An aspartate on a helix, flanked by a lysine and an alanine, marks the site on our target, an acyl-CoA thioester hydrolase. The binder is an antibody Fv with a heavy chain (HC) and a light chain (LC), each numbered sequentially. All structures and binding effects here come from computation, not experiment.

Target: MAEKLTDYKFKTDIPIRFSDIDSLGHVNNAVYLTYFEIARTNYWKDAIGWNWNNAGIIIGRSEINYLKQITVQDKIACYVRTIRIGNSSFDVMHVLVKVTPQGEEIVTTGKTVCISYDYSANKSVSIPPDERRSMIAFDEPRLILNTN

Starting antibody: VH: DVQLQESGPSLVKPSQTLSLTCSVTGDSLTNGRISWIRKFPGNRLEYMGYVGESGFTQYNPSLKSRISITRDTSKNQYYLDLNSVTTEDTATYYCANFNLRYWGQGTLVTVSA VL: DIVLTQSPATLSVTPGNSVSLSCRASQSIDEALHWYQQKSHESPRLLIKYASERISGIPSRFRGRGRGTRFRLSINSVETEDFGMYFCQQAIGVITTFGGGTKLEIK

In silico complex, binder last:
Amino acid sequence: MAEKLTDYKFKTDIPIRFSDIDSLGHVNNAVYLTYFEIARTNYWKDAIGWNWNNAGIIIGRSEINYLKQITVQDKIACYVRTIRIGNSSFDVMHVLVKVTPQGEEIVTTGKTVCISYDYSANKSVSIPPDERRSMIAFDEPRLILNTN
Amino acid sequence: DVQLQESGPSLVKPSQTLSLTCSVTGDSLTNGRISWIRKFPGNRLEYMGYVGESGFTQYNPSLKSRISITRDTSKNQYYLDLNSVTTEDTATYYCANFNLRYWGQGTLVTVSA
Amino acid sequence: DIVLTQSPATLSVTPGNSVSLSCRASQSIDEALHWYQQKSHESPRLLIKYASERISGIPSRFRGRGRGTRFRLSINSVETEDFGMYFCQQAIGVITTFGGGTKLEIK
């Protein structure tokens, strides 16, 4: 399904490095996960303000749709939003765009299932109240409740 | 502890750009996202917007494209530019961290011919 | 736009008495309401977040309650240091708005 960029409030530029390029002149497929990680890190820092003393985050699953290839000459950016929040898990959607004088062209989309985590206890934990509230305020995600 | 301090001119003429600096010192846990808020005569508060560590910004729509909030992380300074000011922009300007727990002392800016 | 209406505009009280300040939202904001105190010549001070969560270091005589559109800040046994302006703030979105304030003054 095509993502609607107007639903996203957060965008960050993504640097392409020469080492990202494979022998065919295109960004290696695995490197896109790194681009999403850069974007999520900036998002948690600047949009959400995640306090890592409250909980960590681990990745449970990632899904990527490669729509168009990118090269070292391209200027790219990544849109990020939280689209669904459960008790300890939350889904983060990513839309990677190529920036041109004519506008933005979607080249890759991806969803990451994130899990609020206590590293010292080695277990998942409920999303801390402050971080939950921040994601709700910023992105208005779909909420998953036990009664629903 | 986090300390924030606003600085800049106290008098600005109409149609000019109001430019202020917020200097931040203290615990790094409170750095990163810095907000600007102003208080008008008559005690009305208005949230103006913020800037994050990556340069991400969110602005109050009421300020449209007149506002720019930027940062210089090497100096731990944050800047407010408000273009095309009028006497209605006369206010005390505050910088604060994002959750508005820590505020600067405020600086009064008067817009007058 | 979400409008916050604070009442009364001014509240005169003798130290030792208790007061309650009102904040009403033009639409439901669930519990996303914060309370600030601002004394003369000082910057605002966050007292209560999310309607009822007192900030560390704020005296227990400050209590917040409310949900939806109606919120109150109570101050039990007002002390002389409590006089000043009180503001509510809605935090349903990132770009927030404030109420017009209530001035708490000595009777």
């Amino acid at each position: 399904m095509a993502e609607k960029l107007t639903d996203y409030k957060f965008k960050t530029d993504i640097p392409i490095r020469f080492s990202d390029i494979d022998s065919l002149g295109h960004v290696n497929n695995a490197v896109y996960l790194t681009y999403f990680e850069i974007a999520r890190t900036n998002y948690w820092k600047d949009a959400i303000g995640w306090n890592w003393n409250n909980a960590g985050i681990i990745i449970g699953r990632s899904e990527i749709n490669y729509l168009k290839q990118i090269t070292v000459q391209d200027k790219i950016a990544c849109y990020v939003r939280t689209i669904r929040i459960g008790n300890s898990s939350f889904d983060v959607m990513h839309v990677l765009v190529k920036v041109t004088p004519q506008g933005e062209e979607i080249v890759t989309t991806g969803k990451t299932v994130c899990i609020s985590y206590d590293y010292s206890a080695n277990k998942s934990v409920s999303i801390p109240p402050d971080e939950r509230r921040s994601m709700i305020a910023f992105d208005e995600p779909r909420l998953i409740l036990n009664t629903n | 502890d986090v300390q924030l301090q606003e600085s800049g001119p106290s008098l600005v003429k109409p149609s000019q750009t109001l430019s202020l600096t917020c200097s931040v010192t203290g615990d790094s846990l409170t750095n990163g996202r810095i907000s600007w808020i102003r208080k008008f005569p008559g005690n009305r508060l208005e949230y103006m917007g913020y800037v994050g560590e990556s340069g991400f910004t969110q602005y109050n729509p009421s300020l449209k494209s007149r506002i720019s909030i930027t940062r210089d992380t090497s100096k731990n300074q944050y800047y407010l530019d408000l273009n095309s000011v009028t006497t209605e922009d006369t206010a005390t300007y505050y910088c604060a961290n994002f959750n508005l727990r820590y505020w600067g002392q405020g600086t009064l800016v008067t817009v007058s011919a | 736009d979400i409008v916050l209406t604070q009442s009364p505009a001014t509240l005169s009280v003798t130290p030792g008495n208790s007061v309650s300040l009102s904040c009403r939202a033009s639409q439901s904001i669930d519990e996303a309401l914060h309370w600030y105190q601002q004394k003369s010549h000082e910057s605002p001070r966050l007292l209560i977040k999310y309607a009822s969560e007192r900030i560390s270091g704020i005296p227990s005589r400050f209590r917040g309650r409310g949900r939806g559109t109606r919120f109150r800040l109570s101050i039990n046994s007002v002390e002389t240091e409590d006089f000043g302006m009180y503001f509510c703030q809605q935090a349903i979105g990132v770009i927030t708005t404030f109420g017009g304030g209530t001035k708490l003054e000595i009777k």

Each mutant is built from, and compared with, the parent sequence, meaning the best design so far. Antibody residues carry HC or LC; unlabelled residues belong to the target.

## Mutant 1

Q: What does HC E53R do in CDR-H2?

A: Predicted affinity falls sharply. HC Glu53 lies against Lys45 and forms a salt bridge with it, while its backbone hydrogen-bonds to Asp46. The mutant has no reliable pose, perhaps because arginine sets one positive charge against another.

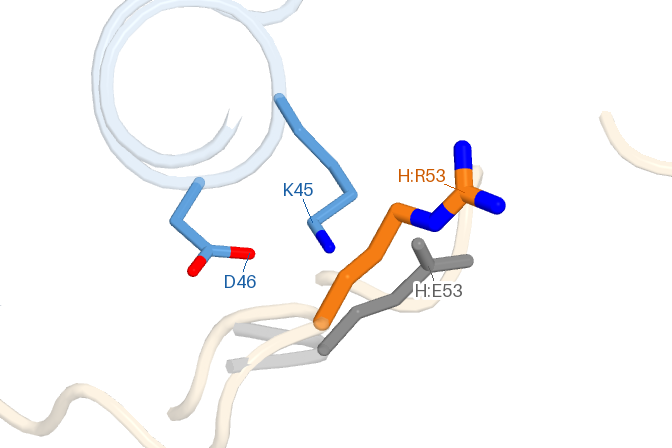
HC E53R beside Lys45 and Asp46, with the old side chain gray, the new one orange and target residues blue. In every panel, a dashed line is a polar contact in that particular model; the text goes by what most predictions agree on, which may be fewer bonds.

## Mutant 2

Q: How does HC Q58W fare in the same loop?

A: It ranks higher and becomes the parent sequence. HC Gln58 only grazes Lys9 and Phe138, and tryptophan makes no lasting contact, so the contacts leave the gain unexplained.

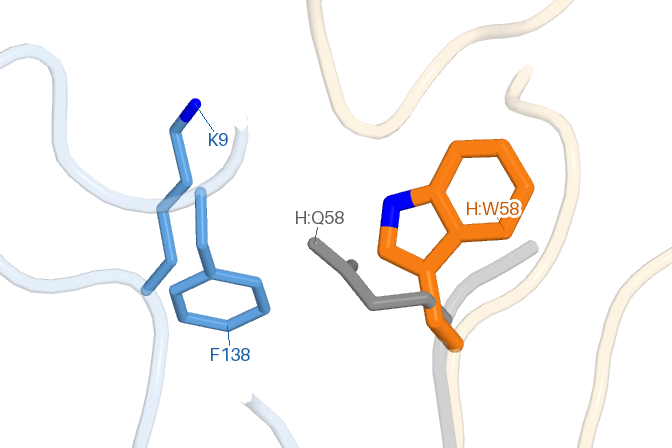
HC Q58W with Lys9 and Phe138.

## Mutant 3

Q: What follows from HC N99Y in CDR-H3?

A: It scores far below the parent sequence. HC Asn99 has no steady target contact. Tyrosine adds a hydrogen bond to Ser134, but HC Tyr50 loses its bond to the Asp46 backbone. The larger ring may shift how the antibody sits.

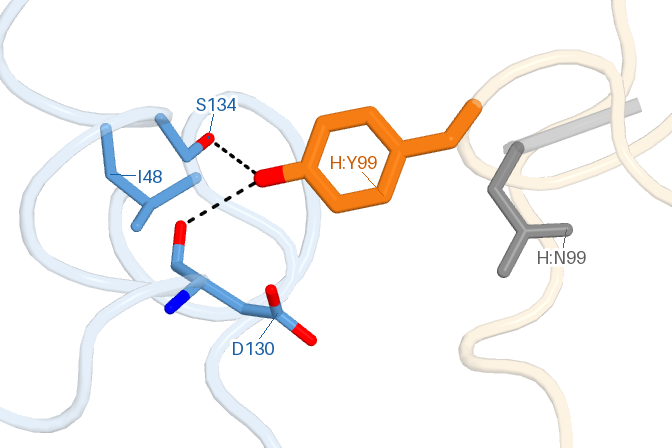
HC N99Y with Ile48, Asp130 and Ser134.

## Mutant 4

Q: What is the effect of HC F56W in CDR-H2?

A: It is predicted to be severely damaging. HC Phe56 nestles against the aromatic pair Phe10 and Phe138. Tryptophan yields no dependable pose, which suggests that this patch is selective about side-chain shape.

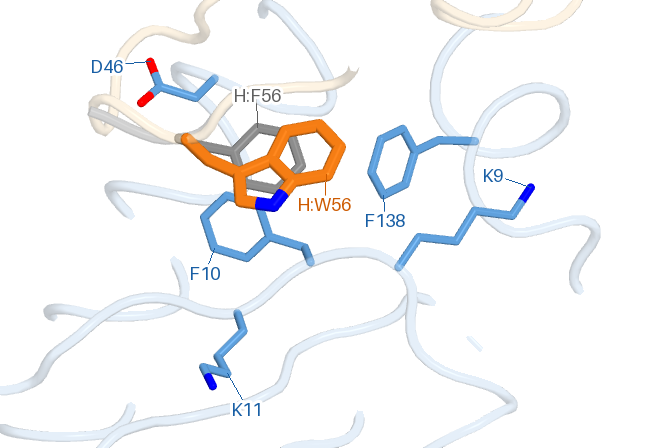
HC F56W, overlaid on the parent pose, with Phe10, Asp46 and Phe138.

## Mutant 5

Q: How does HC Y50D compare?

A: It ranks much lower. HC Tyr50 reaches from CDR-H2 to hydrogen-bond with the Asp46 backbone. Aspartate is probably too short for that and brings negative charge toward an acidic residue. The binding mode becomes uncertain.

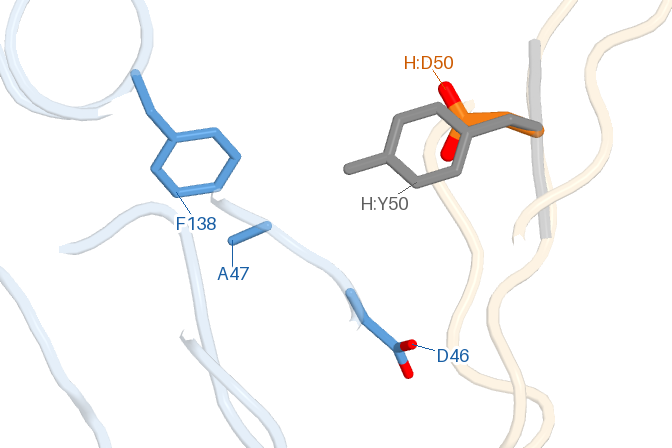
HC Y50D, overlaid on the parent pose, with Asp46, Ala47 and Phe138.

## Mutant 6

Q: What happens with HC S54K plus LC Y50L?

A: Predicted affinity falls steeply. In the parent sequence, HC Ser54 touches Asn42 and hydrogen-bonds to Asp46, while LC Tyr50 in CDR-L2 rests on Arg133. No convincing pose remains. A long lysine may crowd Asp46, or losing the ring may matter; the effects cannot be separated.

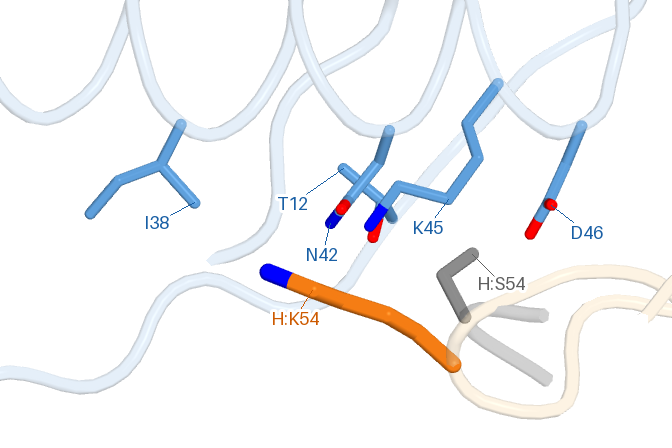
HC S54K, overlaid on the parent pose, with Asn42, Lys45 and Asp46.

## Mutant 7

Q: And HC E53Y with HC F98D?

A: The pair scores below the parent sequence. HC Tyr53 keeps the packing on Lys45 and the backbone bond to Asp46, and LC Val94 gains contact with Lys9. HC position 98, in CDR-H3, makes no steady contact either way. The contacts offer no clear cause.

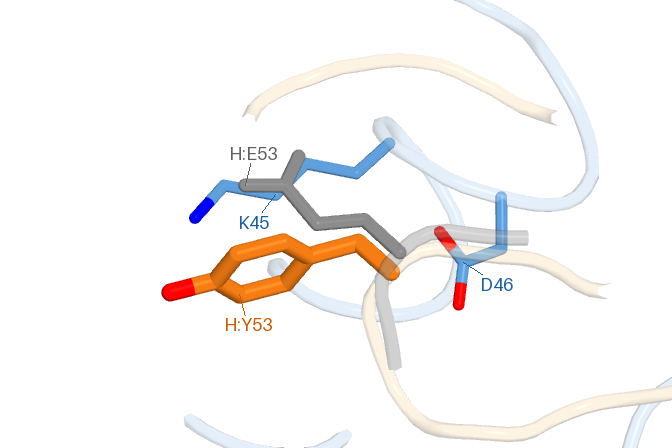
HC E53Y with Lys45 and Asp46.

## Mutant 8

Q: Where do HC N31S and HC E53D rank?

A: Lower than the parent sequence. HC position 31, in CDR-H1, still skims Lys45 but no longer Gly49, and HC Thr30 now meets Asn51. HC Asp53 retains the contacts of glutamate but puts its charge near Asp46, a possible source of repulsion.

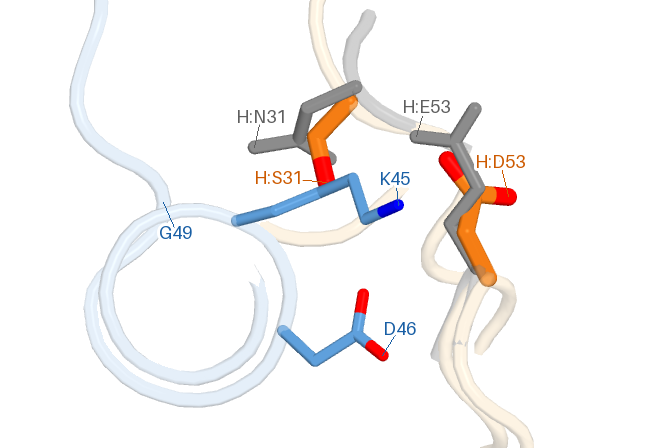
HC E53D and HC N31S with Lys45, Asp46 and Gly49.

## Mutant 9

Q: What comes of combining HC N31L, LC Y50F and LC G93S?

A: The set is predicted to be highly damaging. Beforehand, HC Asn31 brushes Lys45 and Gly49, LC Gly93 brushes Ala137, and LC Tyr50 leans on Arg133. The mutant cannot be placed with confidence. The missing tyrosine hydroxyl is only one possible cause.

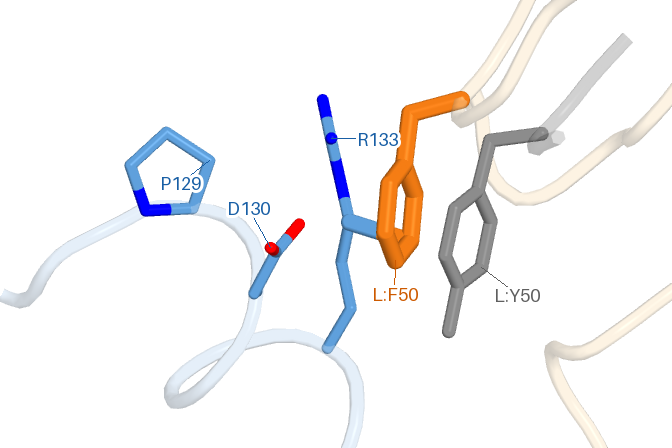
LC Y50F with Pro129, Asp130 and Arg133.

## Mutant 10

Q: How do HC G52Y, HC S54T and HC F98Y perform together?

A: They rank far lower. HC Gly52 sits at the edge of Asp46, HC Ser54 hydrogen-bonds to it, and HC Phe98 has no steady contact. No trustworthy pose emerges. A ring in place of glycine could crowd CDR-H2, though that substitution is not tested alone.

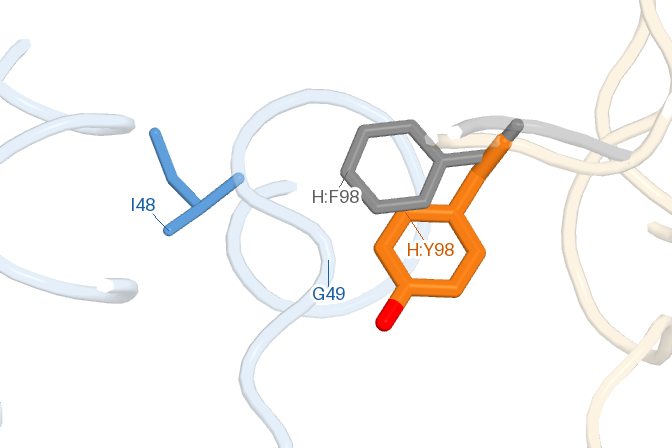
HC F98Y, overlaid on the parent pose, with Ile48 and Gly49.

## Mutant 11

Q: What about HC S54T with LC G93K and LC V94T?

A: Predicted affinity rises, and all three enter the parent sequence. HC Thr54 keeps the hydrogen bonds of serine and adds packing on Asp46. In CDR-L3, LC Lys93 forms a salt bridge with Glu140, which glycine cannot do. LC Thr94 stays against Phe138 and bonds to the Ala137 backbone through both its backbone and its hydroxyl.

Elsewhere, the HC Gly55 backbone bonds to Asp46 and HC Trp58 meets Lys9. Asp130 loses its salt bridge with LC Lys49, but also its like-charged neighbour LC Glu53. No single substitution can claim the gain.

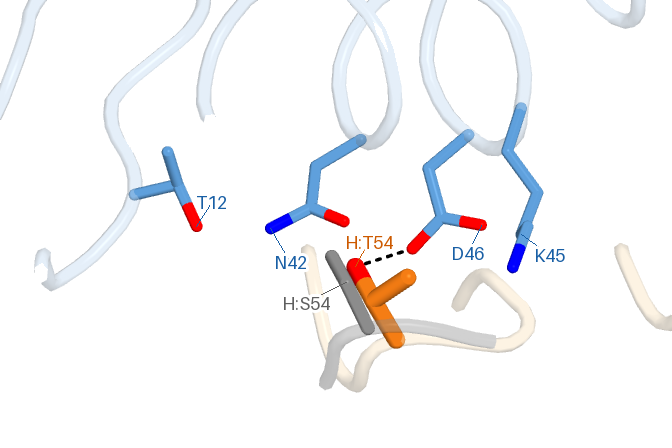
HC S54T with Asn42, Lys45 and Asp46.

## Mutant 12

Q: What do HC N31W, HC R33E and LC K93R do?

A: The mutant scores far below the parent sequence. HC Arg33, in CDR-H1, lies along Asp46 and donates a hydrogen bond to the Ala47 backbone. Glutamate cannot donate that bond and may repel Asp46. The pose is unresolved, and changing HC Asn31 near Gly49 or LC Lys93 at Glu140 could also contribute.

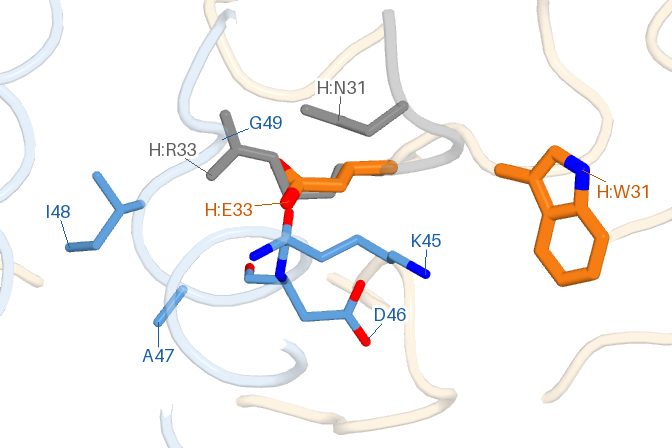
HC R33E and HC N31W, overlaid on the parent pose, with Asp46, Ala47 and Gly49.

## Mutant 13

Q: How does HC Y50D behave alongside LC E53Q?

A: Predicted affinity falls a long way. The substitutions remove the tyrosine that bonds to the Asp46 backbone and the charge that pairs with Arg133, and no firm pose results. HC Y50D already ranks far lower alone, so this says little about LC E53Q.

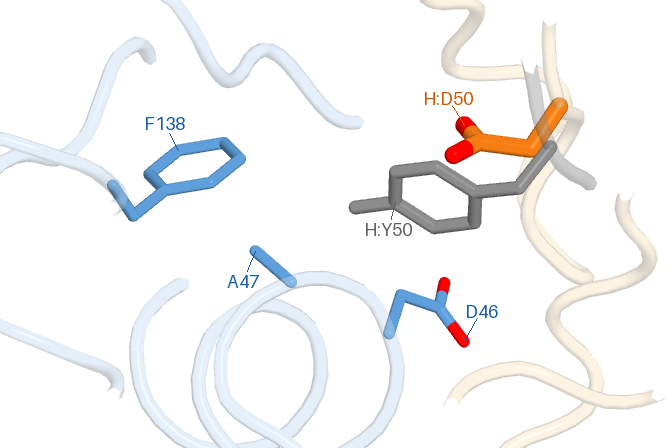
HC Y50D with Asp46, Ala47 and Phe138.

## Mutant 14

Q: What results from HC R33Q plus HC F56W?

A: It ranks much lower. HC Arg33 contacts Asp46 and Ala47, while HC Phe56 fits among Lys9, Phe10, Asp46 and Phe138. The mutant has no credible pose. Given mutant 4, tryptophan could account for this, leaving the effect of glutamine unknown.

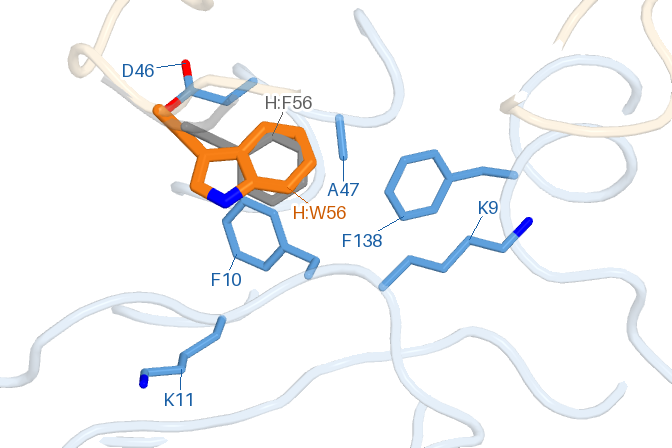
HC F56W with Lys9, Phe10, Asp46 and Phe138.

## Mutant 15

Q: What is the outcome of HC I34W with HC W58L?

A: The pair is predicted to be advantageous and is carried forward. HC Leu58 packs against Phe138, a natural hydrophobic partner, whereas tryptophan lay against Lys9. HC position 34, in CDR-H1, has no steady contact before or after, so any effect is probably indirect.

New hydrogen bonds run from HC Arg33 to the Ile48 backbone and from LC Thr94 to the Phe138 backbone. HC Thr54 leaves Asn42, and HC Gly55 lets go of Asp46.

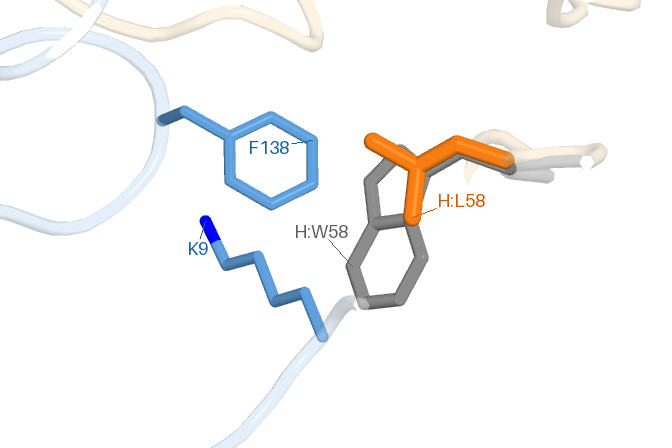
HC W58L with Lys9 and Phe138.

## Mutant 16

Q: What do HC F98K and LC T94V change?

A: They are predicted to be tolerated, ranking about level, and the parent sequence stays. LC Val94 lacks the hydroxyl bonds to Ala137 and Phe138, but keeps its backbone bond and Phe138 packing and adds contact with Lys9. HC position 98 still has no steady contact. HC Gly55 regains Asp46 as HC Arg33 loses Ile48, so gains and losses may cancel.

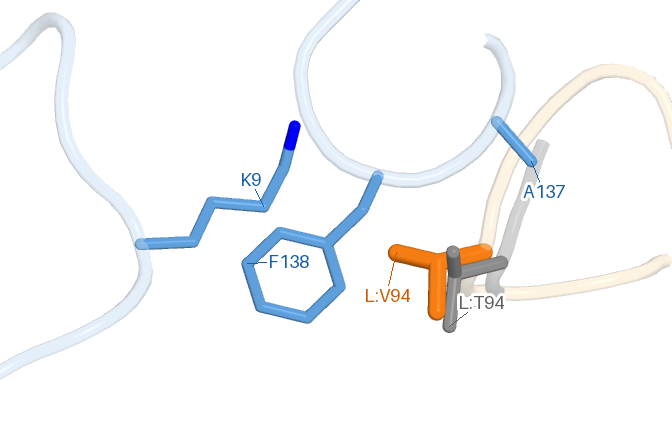
LC T94V with Lys9, Ala137 and Phe138.

## Mutant 17

Q: How do HC F56R and LC K93T fare?

A: They score far below the parent sequence. HC Arg56 still touches Phe10 and Asp46 and reaches Thr12 and the Lys11 backbone, but gives up Lys9, Phe138 and the backbone bond to Asp46. LC Thr93 loses the Glu140 salt bridge and only grazes Ala137. The new contacts, including HC Thr54 on Lys45, apparently cannot make up for these losses.

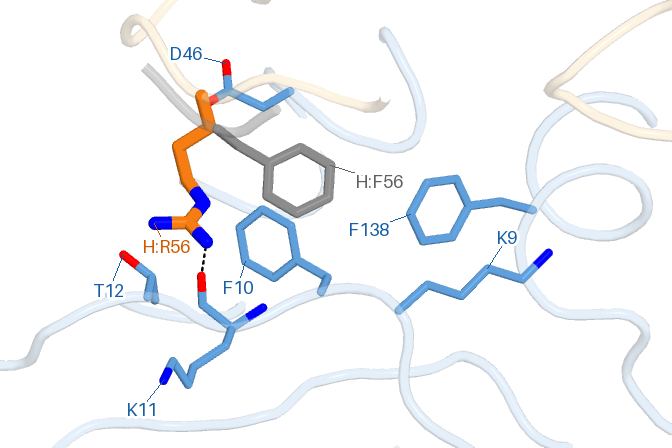
HC F56R with Phe10, Lys11, Thr12, Asp46 and Phe138.

## What this target wants

The best design is mutant 15, which ranks far above the start and has a confidently predicted interface. It carries HC I34W, S54T and Q58L, with LC G93K and V94T.

Final antibody: VH: DVQLQESGPSLVKPSQTLSLTCSVTGDSLTNGRWSWIRKFPGNRLEYMGYVGETGFTLYNPSLKSRISITRDTSKNQYYLDLNSVTTEDTATYYCANFNLRYWGQGTLVTVSA VL: DIVLTQSPATLSVTPGNSVSLSCRASQSIDEALHWYQQKSHESPRLLIKYASERISGIPSRFRGRGRGTRFRLSINSVETEDFGMYFCQQAIKTITTFGGGTKLEIK

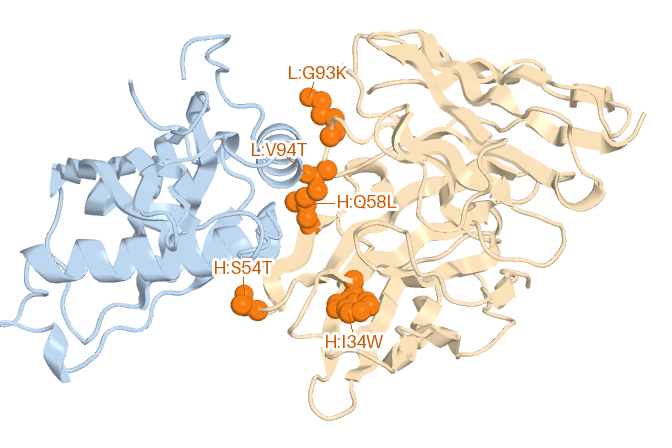
The final complex, with the target pale blue, the antibody pale orange and side chains that differ from the start as orange spheres.

The predictions favor surrounding Asp46 and the adjacent backbone with hydrogen-bond donors: HC Arg33, HC Tyr50 and a small hydroxyl side chain at HC position 54. They also favor HC Glu53 against Lys45, HC Phe56 against Phe10 and Phe138, and hydrophobic HC Leu58 beside Phe138.

On the light chain, the favored design pairs LC Lys93 with Glu140 and meets Arg133 with LC Tyr50 and LC Glu53. LC position 94 appears to accept either threonine or valine, both small and branched, against Phe138. These light-chain preferences, like those at HC positions 33, 54 and 58, rest on combined substitutions and are less certain.

The clearest things to avoid, each predicted to be very damaging alone, are HC Asp50, HC Arg53, HC Trp56 and HC Tyr99. The last shows that a new hydrogen bond need not raise predicted affinity, particularly when one at Asp46 disappears with it.